# Substitutions in a minibinder against a RanBP2-type domain-containing protein

Target, a RanBP2-type domain-containing protein from Vibrionaceae (possibly one domain of it): MSTQWIQVYSAANNLEAHSLKGMLESVCIAVRLTGESLGSAVGELPANAVEVGLWVEPECIAQVGRLLQDYEQAEYRDWICTQCNETNEGQFEICWQCGCEKP

Starting minibinder, 91 residues: GGGGMSESEILDPFLKDIFPMMKEIVMRQMREEREAKSSSKKLKMKISKKQFEKVVKKAARRHGNLKLAKMVDAKMLMKVFPAHMALIMAQ

The two are predicted to dock like this:
């Protein structure tokens, strides 16, 4: 029985690719990567200049597709803490400087 | 190549140590809020800068190289982590 791997995402760099791979593997979804060995050595370009493909088995496509769609469409806007005026990345629900909650 | 291991060979096991530690922080927070009978309208996935840095440093130490902590970007990991938790909670 042959298994066809299907590409479900193109990551901008190895950090994104391996972060997503680790996430999917933590819930027992096998992931293969392509292009992960082609970074950083090419003409001294930044490591994120070479895209990395994420591939899964066909039975996982629906589950992974929805997760990656939600991940890809998530918008995070920087916010400024009203207590200490620290600028925080939108992914954080509390201020990295003082611990106050996002407004 | 040089240096013994590729970026890909280093990142995979390194991140596999980091995500479970971040998960435990959130699960502990959820348990503590329940025990305190908090009336919070929302359970939020809160990881402070100090907690994140501690997790990354601990993972780097387990891999014998504290410089590995510089390979991870907090913005990227914290973009992935909420999706990771949502997937786990849906199981």
């Amino acid at each position: 029985m042959s298994t066809q791997w299907i590409q479900v995402y193109s990551a901008a760099n190895n950090l994104e690719a391996h972060s997503l791979k680790g996430m999917l593997e933590s819930v027992c979804i096998a992931v293969r990567l392509t292009g992960e060995s082609l970074g950083s050595a090419v003409g001294e370009l930044p490591a994120n200049a070479v895209e990395v493909g994420l591939w899964v088995e066909p039975e996982c496509i629906a589950q992974v597709g929805r997760l990656l769609q939600d991940y890809e469409q998530a918008e995070y806007r920087d916010w400024i803490c009203t207590q200490c005026n620290e600028t925080n990345e939108g992914q954080f629900e509390i201020c990295w400087q003082c611990g106050c909650e996002k407004p | 190549g040089g240096g013994g291991m590729s970026e890909s060979e280093i990142l995979d096991p390194f991140l596999k140590d980091i995500f479970p530690m971040m998960k435990e922080i959130v699960m502990r927070q959820m348990r503590e809020e329940r025990e305190a009978k908090s009336s919070s309208k929302k359970l939020k996935m809160k990881i402070s800068k100090k907690q994140f840095e501690k997790v990354v440093k601990k993972a780097a130490r387990r891999h014998g190289n504290l410089k590995l902590a510089k390979m991870v970007d907090a913005k990227m990991l914290m973009k992935v982590f909420p999706a990771h938790m949502a997937l786990i909670m849906a199981q």

The site has a helical face and a group of loops. Binder helix 1 lies along target N14, H18 and K21, while helix 4 covers a largely nonpolar surface around target M23, L67 and Y71. A binder loop, helix 2 and the start of helix 4 meet target loops bearing acidic E89, E93 and E101 and hydrophobic F92, I94 and W96.

All structures and outcomes here are computational predictions, not measurements. Each variant is made from and compared with the parent, the best design so far. Substitutions are always in the binder.

## 1. I47E

Binder I47, in the loop, only grazes target F92 and W96. The variant ranks lower than the parent and cannot be placed reliably on the target. A carboxylate may be a poor neighbour for these aromatic rings, or the loop may need isoleucine to hold its shape.

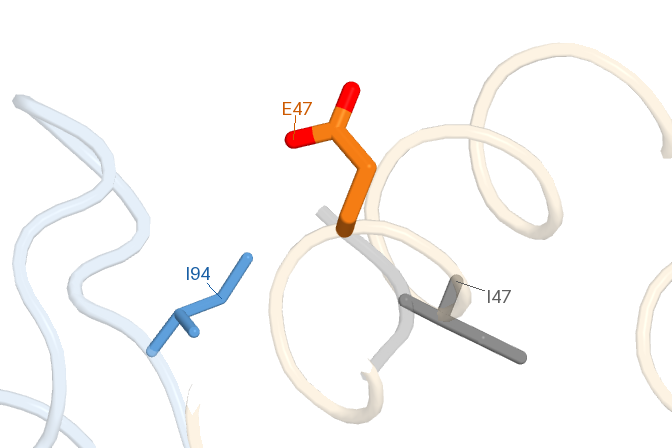
I47E overlaid on the parent's pose, with the old side chain gray, the new one orange and target I94 blue. Here and below, any dashes link polar atoms that lie close in one sampled model; the text follows the consensus of the predictions, so the two can differ.

## 2. A83T

Binder A83, in helix 4, lightly contacts target M23 and Y71. The variant scores about level with the parent, which is retained. Threonine rests against target M23, suggesting room for a slightly larger side chain but little benefit from one.

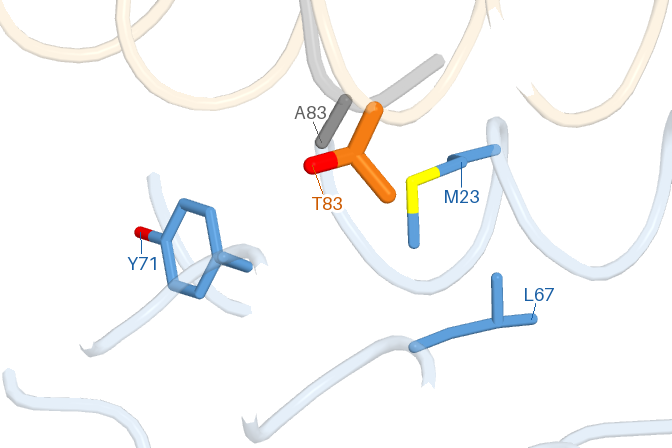
A83T with target M23, L67 and Y71.

## 3. D12H

Binder D12, in helix 1, forms a salt bridge with target K21 but also lies near the like charge of target E25. Histidine scores below the parent, and the binding mode becomes uncertain. Losing the salt bridge probably costs more than relieving the repulsion gains.

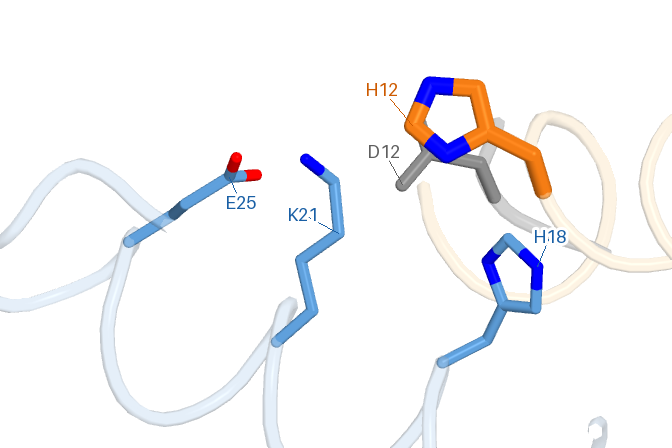
D12H with target H18, K21 and E25.

## 4. K49E+M76Q

Binder K49, in helix 2, lies against target W96, and M76, in helix 4, against target L15 and E16. The ranking is essentially unchanged, and neither substitution is kept. Glutamine preserves the methionine's contacts and adds hydrogen bonds to target S19 and Y71. Glutamate meets target F92 but approaches acidic E89, so a gain and a penalty may cancel.

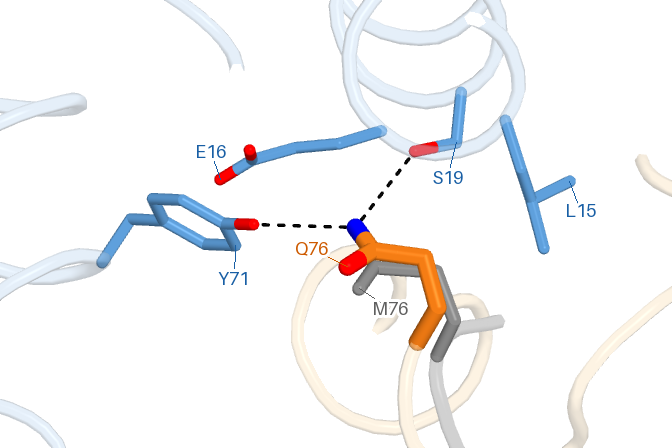
M76Q with target L15, E16, S19 and Y71.

## 5. S8Q+K79D

Binder S8, in helix 1, hydrogen-bonds to target H18 and touches target E36, while K79, in helix 4, lies against target Y71. The pair ranks far lower than the parent, with no dependable pose. Glutamine may crowd the serine's site, and aspartate lacks the long aliphatic stem that lysine can lay along a ring. Either could be responsible.

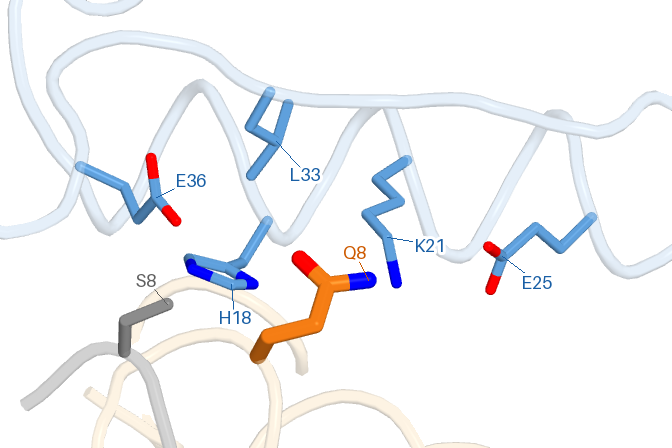
S8Q overlaid on the parent's pose, with target H18, K21, E25, L33 and E36.

## 6. L11R+K79M

Binder L11, in helix 1, sits among target N14, L15 and H18, and binder K79 contacts target Y71. This variant scores far below the parent, and its placement is unresolved. Arginine may force a charge into a snug contact, while methionine removes a potentially useful charge. Their effects cannot be separated.

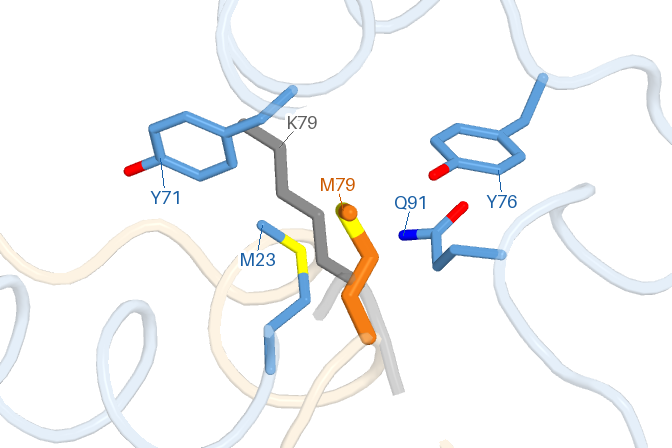
K79M with target M23, Y71, Y76 and Q91.

## 7. I88L

Binder I88, late in helix 4, has no persistent contact with the target. The variant ranks alongside the parent and is not adopted. Leucine also stays clear of the target, which probably explains why this conservative exchange matters so little.

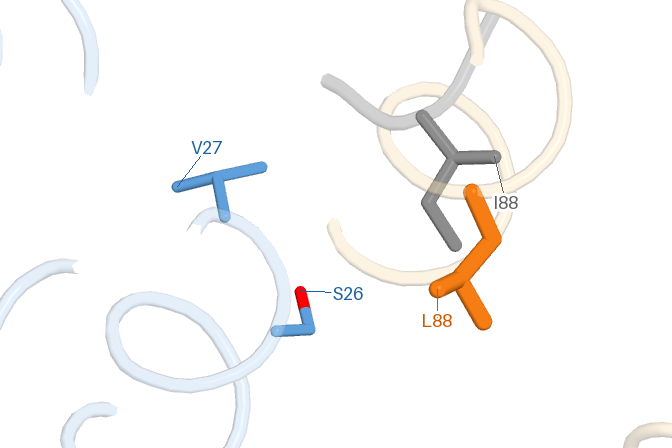
I88L with target S26 and V27.

## 8. K79E+Q91Y

Binder K79 contacts target Y71, whereas the binder's terminal Q91 has no regular partner. The variant ranks far lower, and no reliable complex emerges. Every replacement of K79 has come with a large drop, which suggests that the lysine matters, although each was accompanied by another substitution.

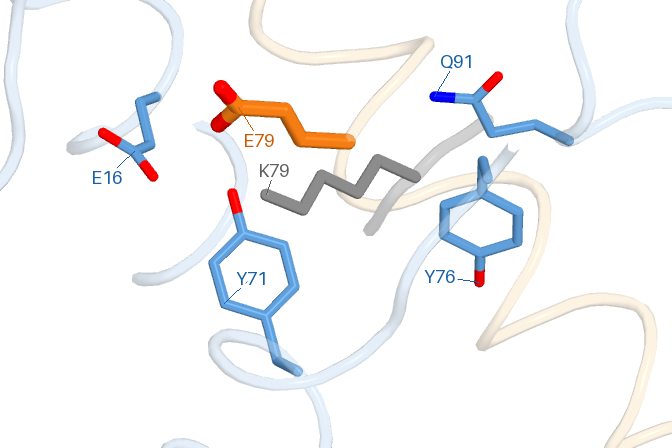
K79E overlaid on the parent's pose, with target E16, Y71, Y76 and Q91.

## 9. L11V+A74L

Binder L11 touches target N14, L15 and H18, and A74, in helix 4, touches target W96. Together the substitutions score below the parent. The shorter valine no longer reaches target N14, and the new leucine only brushes target F92. Looser packing at either position could account for the decline.

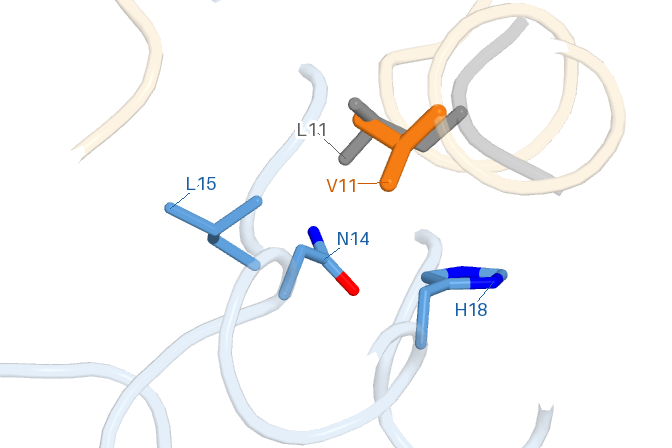
L11V with target N14, L15 and H18.

## 10. K44R

Binder K44, in the loop, rests against target E93 and forms a salt bridge with target E101. The variant scores far above the parent and replaces it.

Arginine makes its salt bridge with target E93 instead. Nearby, binder S48 gains contact with target I94, binder K49 moves from target W96 to F92, and binder F52 leaves target W96. Binder A83 also reaches target L67. The broad guanidinium group pairs well with carboxylates and may settle the loop in a better position on this acidic patch.

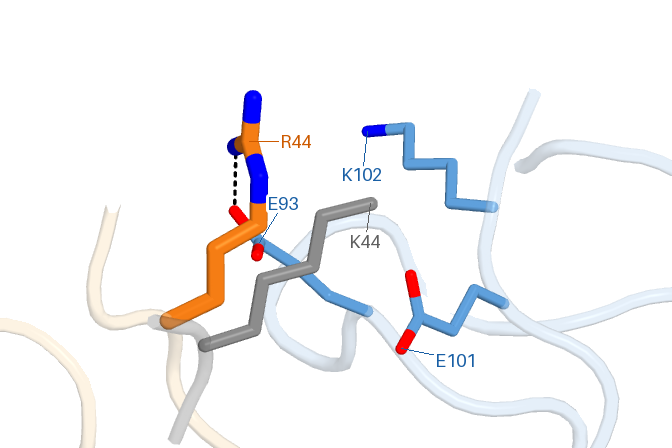
K44R with target E93, E101 and K102.

## 11. P82K

Binder P82, in helix 4, contacts target Y76 and Q91. Lysine ranks lower than the new parent. It keeps the contact with target Y76, hydrogen-bonds to the backbone of target Q91 and forms a salt bridge with target E93. However, binder A83 and L87 lose target M23, and L87 also loses target L24. The lost hydrophobic packing may outweigh the polar gains.

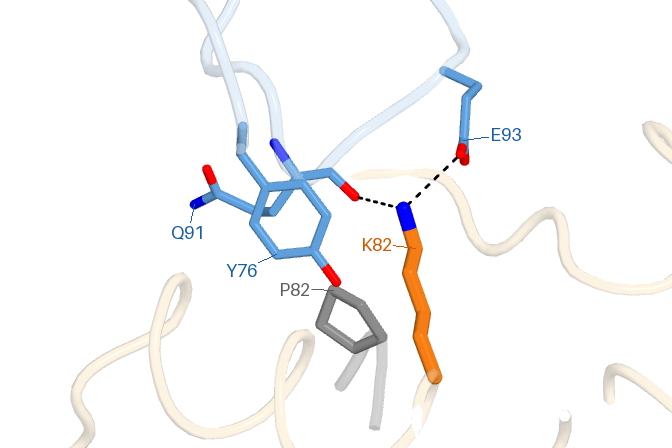
P82K with target Y76, Q91 and E93.

## 12. A83L+L87P

In helix 4, binder A83 now touches target M23 and L67, and binder L87 spans target M23, L24, V27 and L67. The pair scores about the same as the parent and is not carried forward. The new leucine meets target M23 and Y71, while proline scarcely reaches target V27. Added bulk at one position may offset its removal a helical turn away.

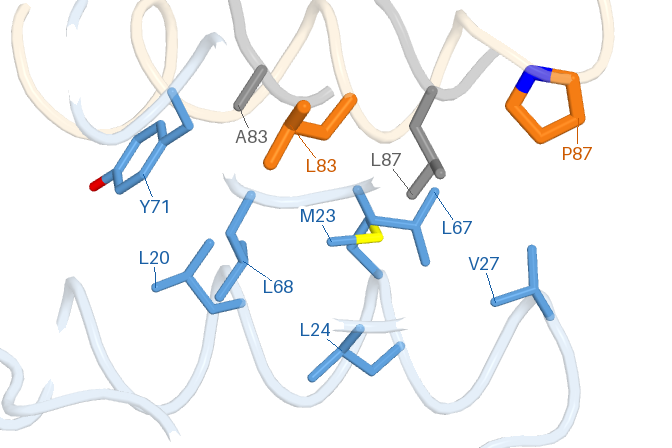
A83L+L87P with target L20, M23, L24, V27, L67, L68 and Y71.

## 13. P20E+P82K

Binder P20, in helix 1, lies against target S26, and binder P82 against target Y76 and Q91. This variant ranks higher and becomes the parent.

Glutamate makes no lasting target contact, while lysine retains the proline's partners and again forms a salt bridge with target E93. Binder L15 and L77 also gain contact with target L15. Because P82K alone scores below the same parent, the gain depends on P20E, either by itself or in combination. Removing a proline may let helix 1 adopt a more favorable shape.

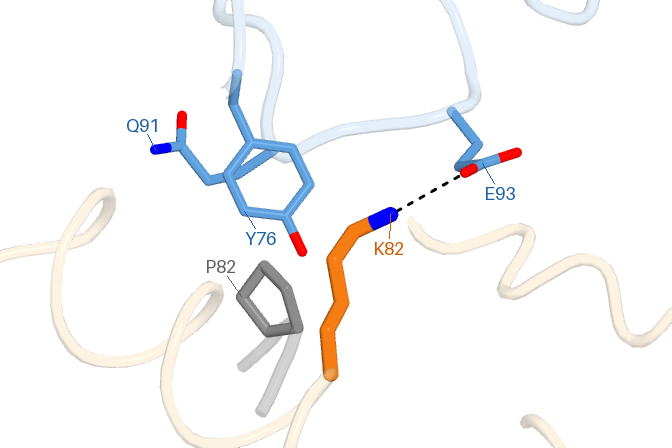
P82K with target Y76, Q91 and E93.

## 14. E7L

Binder E7, early in helix 1, touches and hydrogen-bonds to target N14. Leucine scores above the parent and is carried forward. It stays against target N14 without the hydrogen bond, and binder S8 switches its own hydrogen bond from target H18 to E36. Removing a negative charge near that acidic residue may help, and leucine is less costly to withdraw from water.

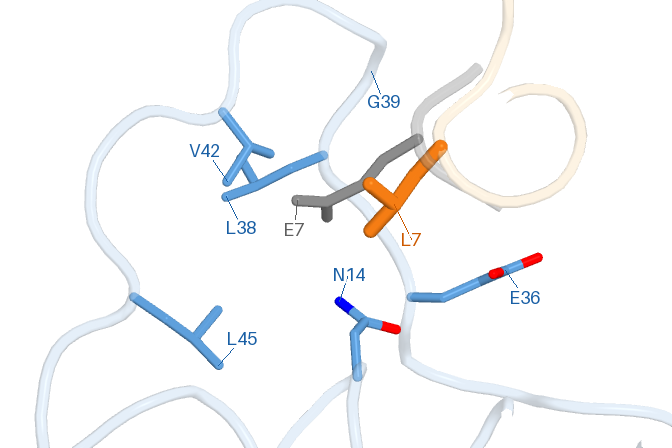
E7L with target N14, E36, L38, G39, V42 and L45.

## 15. A74P

Binder A74 now rests against target F92. The variant ranks roughly even with the parent, which stays in place. Proline maintains that contact and is probably tolerated because the start of a helix has little need for a backbone amide hydrogen.

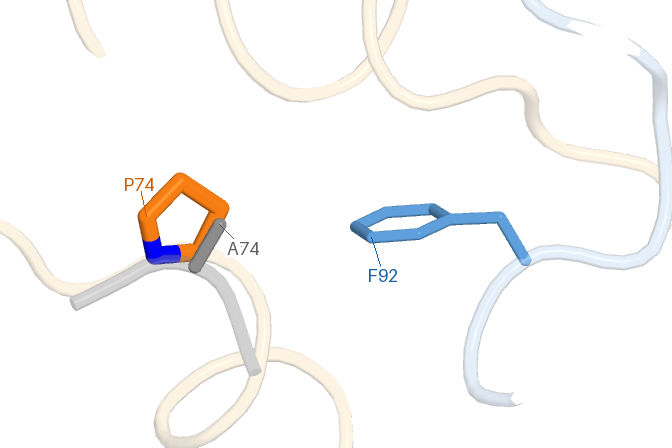
A74P with target F92.

## 16. A83L

In this parent, binder A83 contacts target Y71. Leucine scores below it. The larger side chain meets target M23 and L67, but distant interactions disappear: binder S8 with target E36, binder K49 with target E89, and binder K50 with target W96. With binder L87 still present, the extra bulk may shift the whole binder.

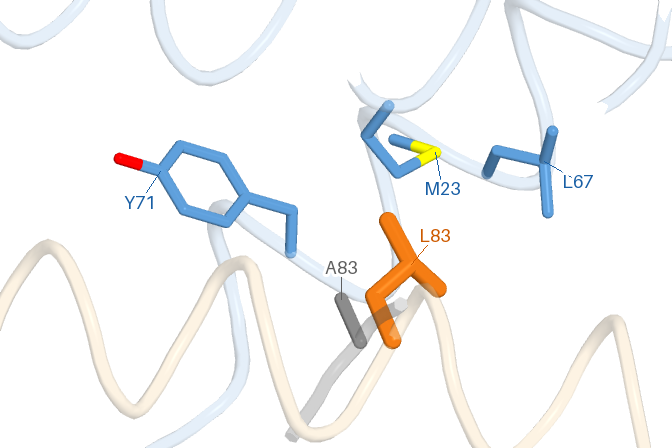
A83L with target M23, L67 and Y71.

## 17. E33D+A83L

Binder E33, in helix 1, has no consistent target contact, and binder A83 touches target Y71. The combination ranks lower than the parent. Aspartate remains outside the interface, and leucine contacts target M23 and Y71. Binder K46 loses its packing against target I94 and E101, and binder K49 against target E89. A83L alone also ranks lower, so it is the likelier cause.

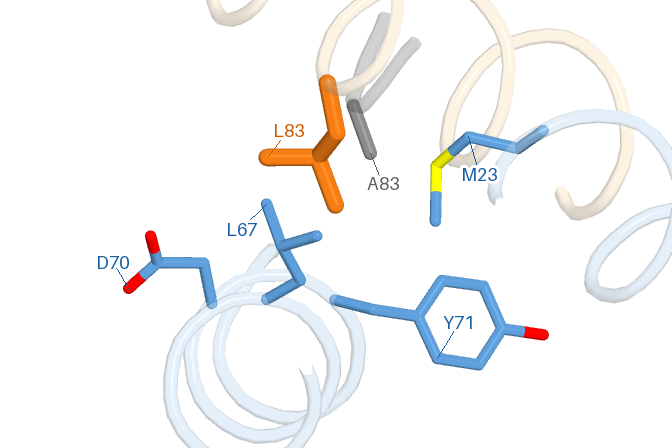
A83L with target M23, L67, D70 and Y71.

## 18. S8Y+M78S

Binder S8 hydrogen-bonds to target E36, and M78, in helix 4, lies across target Q91 and F92. The variant scores far below the parent. Tyrosine hydrogen-bonds to target N14 and touches target H18 and S40, while binder L7 and L11 lose target N14. Serine at position 78 keeps target Q91 but not F92. Crowding in helix 1, loss of the methionine–aromatic contact, or both may explain the drop.

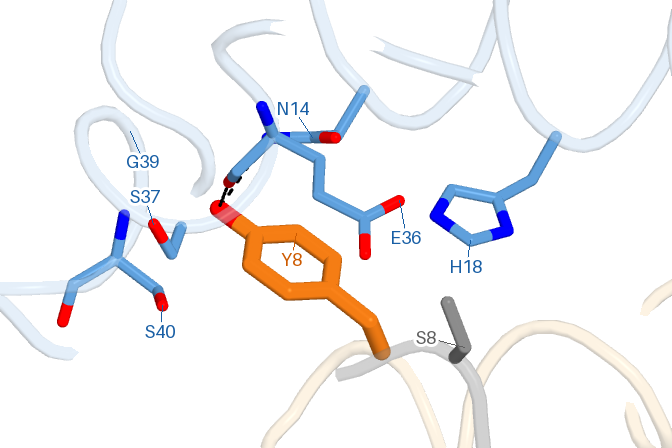
S8Y with target N14, H18, E36, S37, G39 and S40.

## 19. R44G+F52I

Binder R44 now only skims target E93, E101 and K102, while F52, in helix 2, lies against target F92. The pair ranks lower than the parent. Glycine has no sustained contact, isoleucine only grazes target F92, and binder A74 loses that ring. A more flexible loop and weaker aromatic packing are both plausible causes.

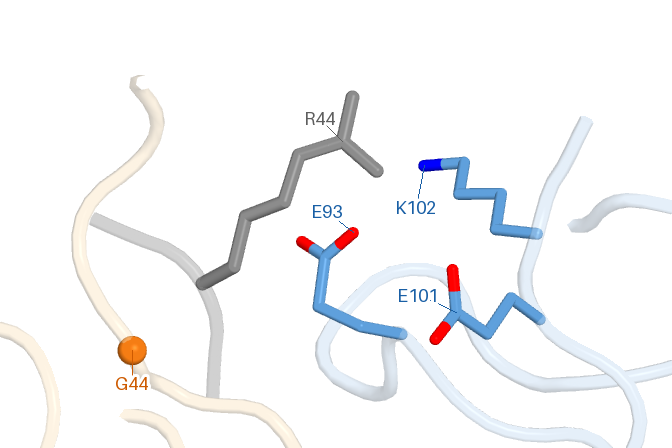
R44G with target E93, E101 and K102.

## Final design and the target's preferences

The best design carries E7L+P20E+K44R+P82K. It ranks far higher than the start, and its interface is predicted with confidence.

Final sequence: GGGGMSLSEILDPFLKDIFEMMKEIVMRQMREEREAKSSSKKLRMKISKKQFEKVVKKAARRHGNLKLAKMVDAKMLMKVFKAHMALIMAQ

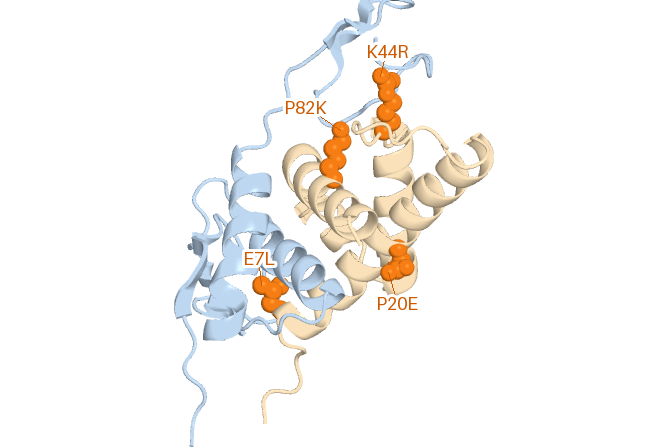
The final complex, with the target pale blue, the binder pale orange and side chains that differ from the start as orange spheres.

Along binder helix 1, the predictions favor leucines at 7 and 11 against target N14, and aspartate at 12 to pair with target K21. A small polar residue appears to suit position 8, although larger ones were tried only in pairs. Glutamate at 20 is favored alongside lysine at 82, probably through an indirect effect.

Facing the target's acidic loops, the modelled interface uses positive side chains: binder K46, K49 and K82 pair with target E101, E89 and E93, respectively. Arginine at 44 gives the largest predicted gain, although its faint final contacts do not explain that benefit. Binder F52, A74 and M78 provide a nonpolar surround for target F92.

In helix 4, the predictions favor keeping lysine at 79 against target Y71, with binder V80 and L87 on the hydrophobic face and a small residue at 83 between them. They disfavor glutamate at 47, histidine at 12, lysine at 82 without P20E, and leucine at 83 while L87 remains. With less certainty, paired substitutions also argue against bulk at 8 and against replacing binder L11, F52, M78 or K79.